Editing a minibinder against a Gp2 family protein

The target was an inovirus Gp2 family protein from Pseudomonadaceae, possibly a single domain of it: IYEHLERLHDVTIAAMARYPRVFAFRFDLHLPKGISMPAEAYTNEVVSRFNAAIKLMVRSARQSARAVNRYAPETDLYWMWTREEGDDSQHYHFVMLVNKDAFHTLGRFNSKRDNLYTRIARAWSGALRIPYGEYKGLVHVPTGAVYYLSREEDSELKEFFYRASYMCKARSKVFGHGFQVMNSSRFGRSL

The starting design was a 63-residue minibinder: MSKLAELLVEYLRLKIRRRGSDGSDEAVVRRLLRPNSPVSILAKRAGIDPAEFMRLLKEPPRR

The site comprised a helical stretch of the target from Y2 to A17, a loop and helix from R151 to F161, and the tail at S190 and L191. All structures and outcomes here were computed rather than measured, and may be mistaken. Each candidate was compared with the parent sequence, the best design up to that point. Edits always refer to the binder.

1. K15Y altered a first-helix lysine that formed salt bridges with target E6 and D10. The edit was predicted to leave a far poorer binder, and was dropped. No reliable pose emerged. Tyrosine has no positive charge to offer these two carboxylates, which probably explained the loss.

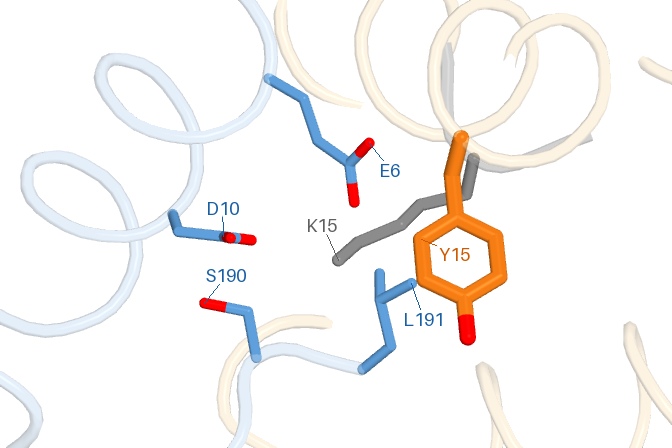
K15Y beside target E6, D10, S190 and L191, with the old side chain gray, the new one orange and target residues blue. Only one of the repeated predictions is pictured each time, with dashes for its possible hydrogen bonds; the text goes by what most predictions agree on, which may be fewer bonds.

2. K3E and R45Q came together. In the first helix, K3 hydrogen-bonded to target D154 and S155; in the third, R45 lay against target R151. Predicted binding improved, and this candidate became the parent. E3 kept the backbone bond to target D154 and gained hydrogen bonds to the backbone of target L157 and K158, while Q45 still touched target R151. A carboxylate suits the exposed amides at the start of a helix, and glutamine avoids charge repulsion, so either edit could have helped.

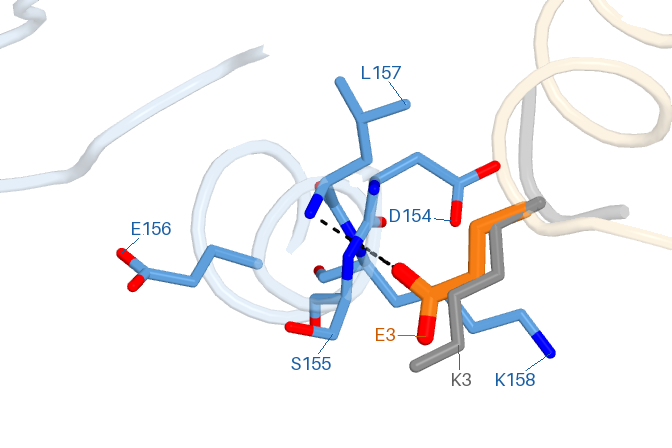
K3E beside target D154 through K158.

3. E10D shortened a first-helix glutamate with no consistent target contact. The variant was expected to bind about as well, and the parent was retained. The aspartate only grazed target H9, suggesting that side-chain length mattered little here.

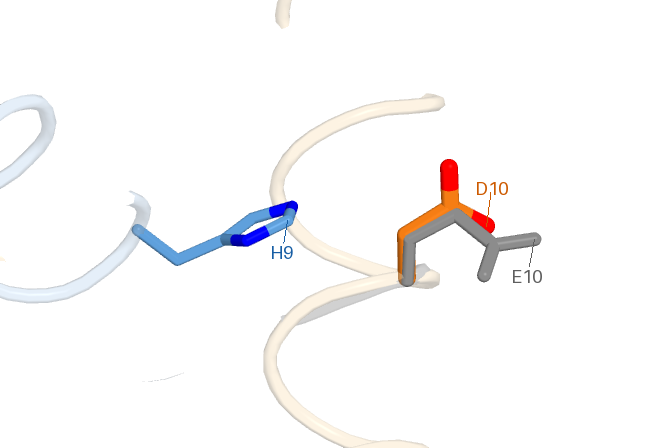
E10D beside target H9.

4. E3R, Y11E and L14H all fell in the first helix. E3 engaged target D154, S155, L157 and K158; Y11 touched target H9, D10, I13 and L191; L14 touched target Y2 and H9. The combination appeared to hurt modelled binding severely and was discarded. It gave no dependable pose. A reversed charge, an acid near target D10 and the loss of a nonpolar contact were all plausible causes.

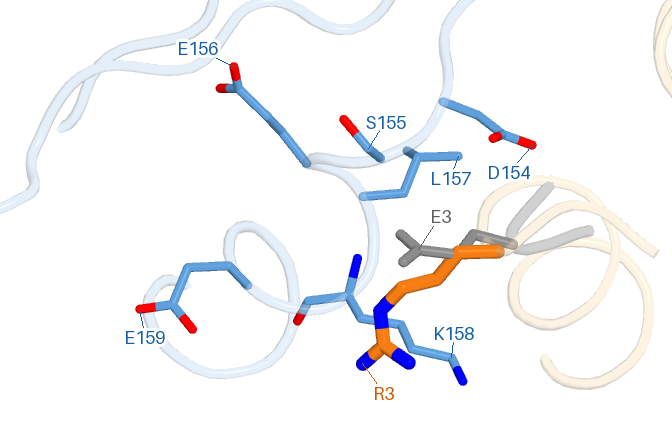
E3R, overlaid on the parent's pose, with target D154 through E159.

5. E6L replaced a first-helix glutamate paired with target K158, and L42V shortened a third-helix leucine resting on target I13, M16, A17 and R151. Against the parent, the pair was predicted to give a poorer binder and was not kept. L6 made no lasting contact, and V42 reached only target M16 and A17. Losing either the salt bridge or the packing could have been responsible.

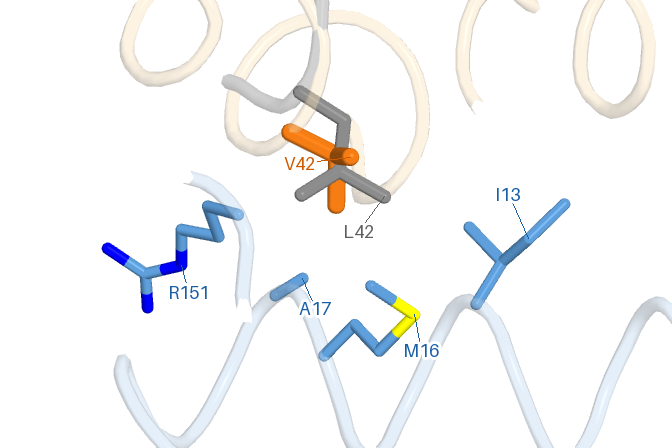
L42V beside target I13, M16, A17 and R151.

6. L7M changed a first-helix leucine that lay against target L157 and F161. Computed binding improved, making this the new parent. M7 kept target F161 but exchanged target L157 for I13, which binder L8 now touched too. The longer, flexible methionine probably fitted better between the two nonpolar surfaces.

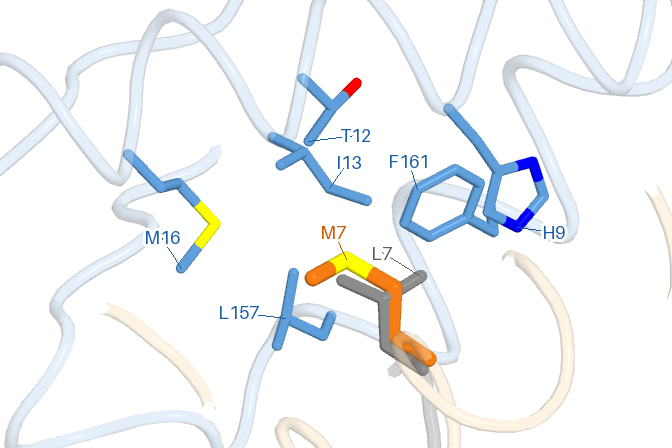
L7M among target H9, T12, I13, M16, L157 and F161.

7. Q45R restored the original arginine where glutamine touched target R151. The variant was predicted to bind worse, so glutamine stayed. R45 made the same contact but brought like charges together. This isolated reversal suggested that relieving repulsion had contributed to the gain in candidate 2.

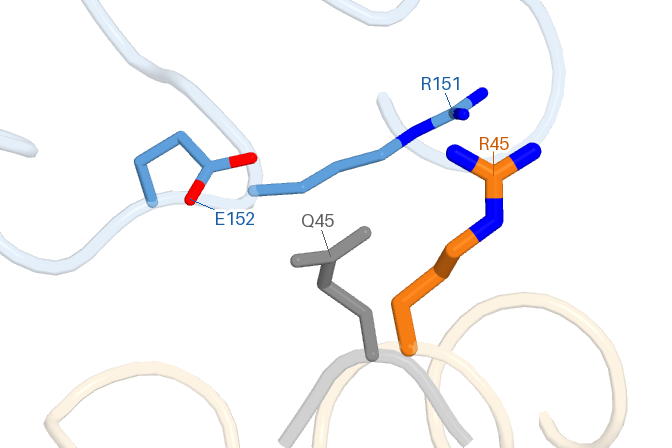
Q45R beside target R151 and E152.

8. E10D was combined with L32K in the second helix and P50V in the fourth. E10 brushed target H9, L32 brushed target L191, and P50 had no regular contact. The set seemed to help predicted binding, and all three were carried forward. K32 hydrogen-bonded to the backbone of target L191, while D10 and V50 remained peripheral and binder R18 lost its packing on target Y2, E3 and E6. The new bond was a plausible cause, although valine might also have steadied its helix.

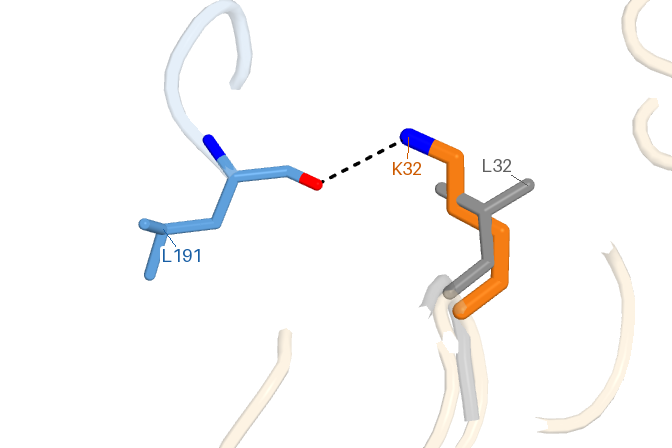
L32K beside target L191.

9. S2M changed a loop serine that skimmed target D154, and L14I changed the leucine contacting target Y2, L5, E6 and H9. The pair was predicted to leave binding about unchanged and was not adopted. M2 rested on target D154. I14 kept only target L5 and E6, but binder R17 gained a hydrogen bond to target Y2, and R18 regained some packing. Gains and losses may have cancelled.

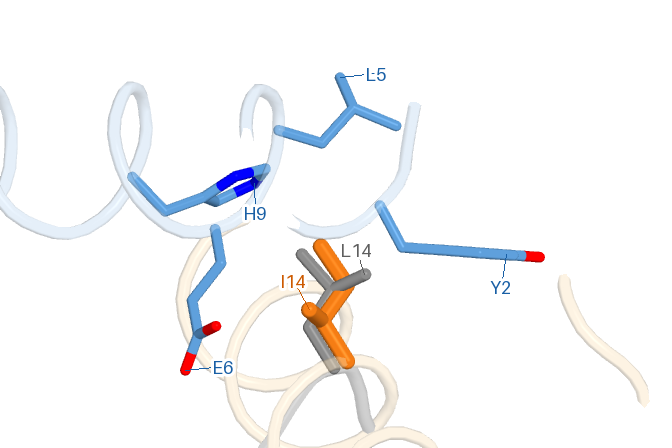
L14I beside target Y2, L5, E6 and H9.

10. L42V was tried alone, on the leucine spanning target I13, M16, A17 and R151. Modelled binding was impaired, and leucine remained. Valine again missed target I13 and R151, and binder K15 lost its salt bridge with target D10. Although nonpolar, valine was apparently too short to fill this patch.

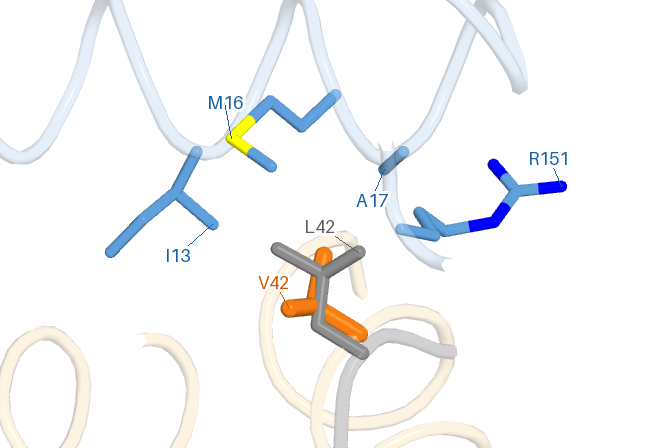
L42V with target I13, M16, A17 and R151.

11. M7L, L14K and R17N altered the first helix. M7 touched target I13, M16 and F161, L14 touched target Y2, L5, E6 and H9, and R17 lay on target Y2. The variant was expected to bind far worse and was set aside. L7 lost target I13 and M16 while picking up H9 and L157. K14 lost target L5 and E6 despite making a backbone bond to target Y2, which N17 scarcely reached. Undoing L7M probably contributed, as might placing a charge at a packing position.

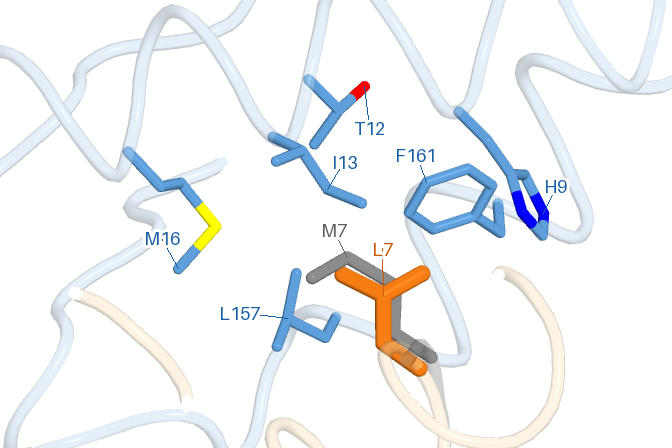
M7L among target H9, T12, I13, M16, L157 and F161.

12. E3F, M7S and R34L came together. E3 bonded to the backbone of target L157 and K158, M7 touched target I13, M16 and F161, and R34, in a loop, grazed target S190 and L191. These edits seemed to damage computed binding heavily, and none was kept. F3 lost both of those bonds, S7 reached only target F161, and L34 made no stable contact. Binder K32 also lost its bond to the target's tail. Phenylalanine cannot replace a carboxylate's hydrogen bonds, and serine probably left a gap, but their separate costs were unknown.

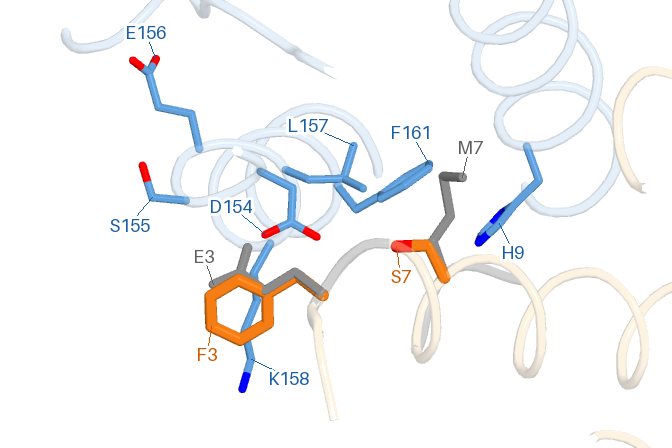
E3F and M7S with target H9, D154 through K158, and F161.

13. V39P changed a valine near the start of the third helix that only just reached target I13. The edit was predicted to make a better binder and entered the parent sequence. P39 settled against target I13, although binder L8 lost that contact and Y11 lost its hydrogen bond to target D10. Proline is often tolerated in a helix's first turn, where it may have supplied both rigidity and a nonpolar surface.

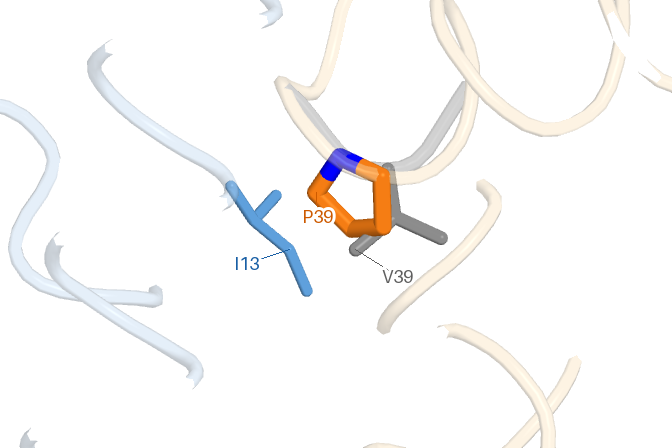
V39P beside target I13.

14. E6Y, R31G and P38G were spread over three helices. E6 paired with target K158, R31 had no persistent contact, and P38 touched target I13. Predicted binding was severely impaired, and the parent stood. No trustworthy pose was found. The edits removed a salt-bridging acid and introduced two glycines that could have loosened their helices; the effects could not be separated.

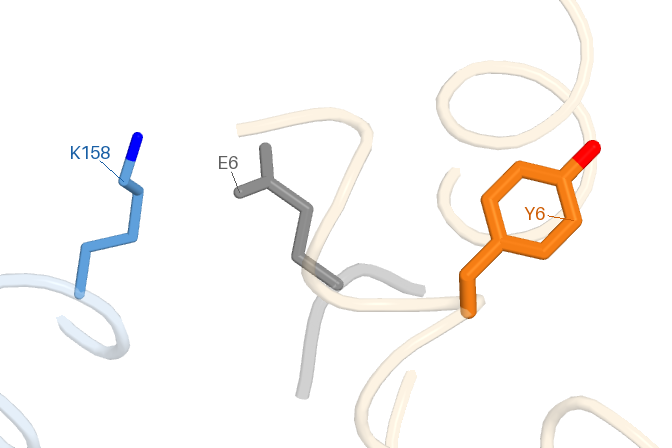
E6Y, overlaid on the parent's pose, with target K158.

15. L42N replaced the leucine that now touched target I13, M16 and R151. The variant was predicted to bind far worse and was rejected. It had no convincing pose. Asparagine is both shorter and polar, which probably explained why it was even less suited to this largely nonpolar patch than valine.

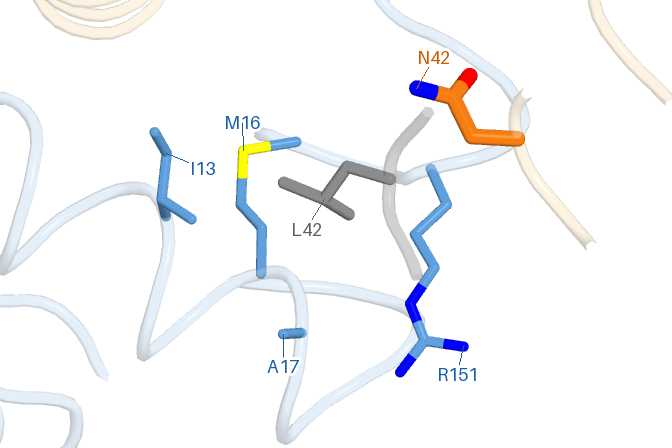
L42N, overlaid on the parent's pose, with target I13, M16, A17 and R151.

16. E3K and Q45R reinstated two starting residues, alongside R34P. E3 engaged the turn from target D154 to K158, Q45 touched target R151, and R34 brushed target L191. The combination appeared very harmful to modelled binding and was abandoned. Its pose could not be established. Renewed repulsion and lost hydrogen bonds were likely contributors, and proline may have constrained the loop.

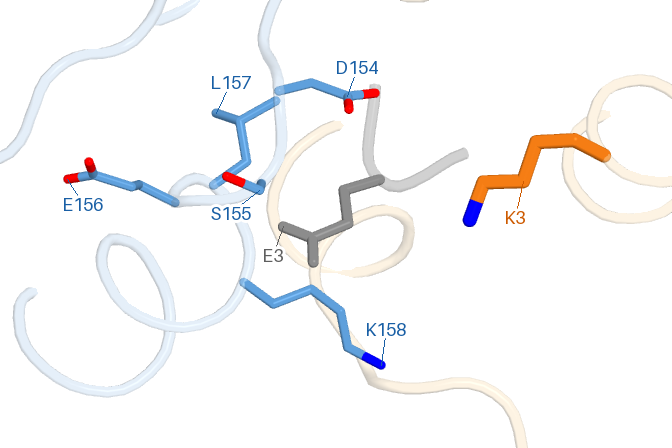
E3K, overlaid on the parent's pose, with target D154 through K158.

Candidate 13 was the best overall, carrying K3E, L7M, E10D, L32K, V39P, R45Q and P50V. It was predicted to bind far better than the starting design, with a confidently modelled interface: MSELAEMLVDYLRLKIRRRGSDGSDEAVVRRKLRPNSPPSILAKQAGIDVAEFMRLLKEPPRR

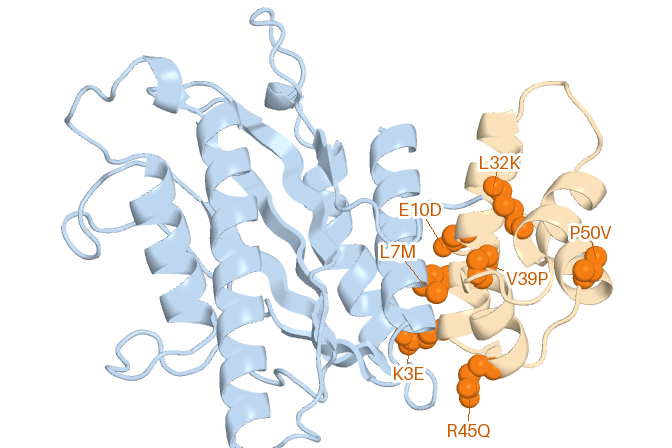
The final complex, with the target pale blue, the binder pale orange and side chains that differ from the start as orange spheres.

The predictions favored a nonpolar center built around target I13, M16 and F161, using methionine at binder position 7, proline at 39 and leucine at 42. Binder Y11 and L14 extended the packing along the target helix, though neither was edited alone.

Around that center, the predictions favored matched charges and hydrogen bonds: lysine at binder position 15 for target E6 and D10, and neutral glutamine at 45 beside target R151. Less directly supported were glutamate at 3 for the backbone of target L157 and K158, glutamate at 6 for the charge of target K158, and lysine at 32 for the target's tail. The clearest things to avoid were a short or polar residue at 42, a positive charge at 45, and giving up the charge at 15.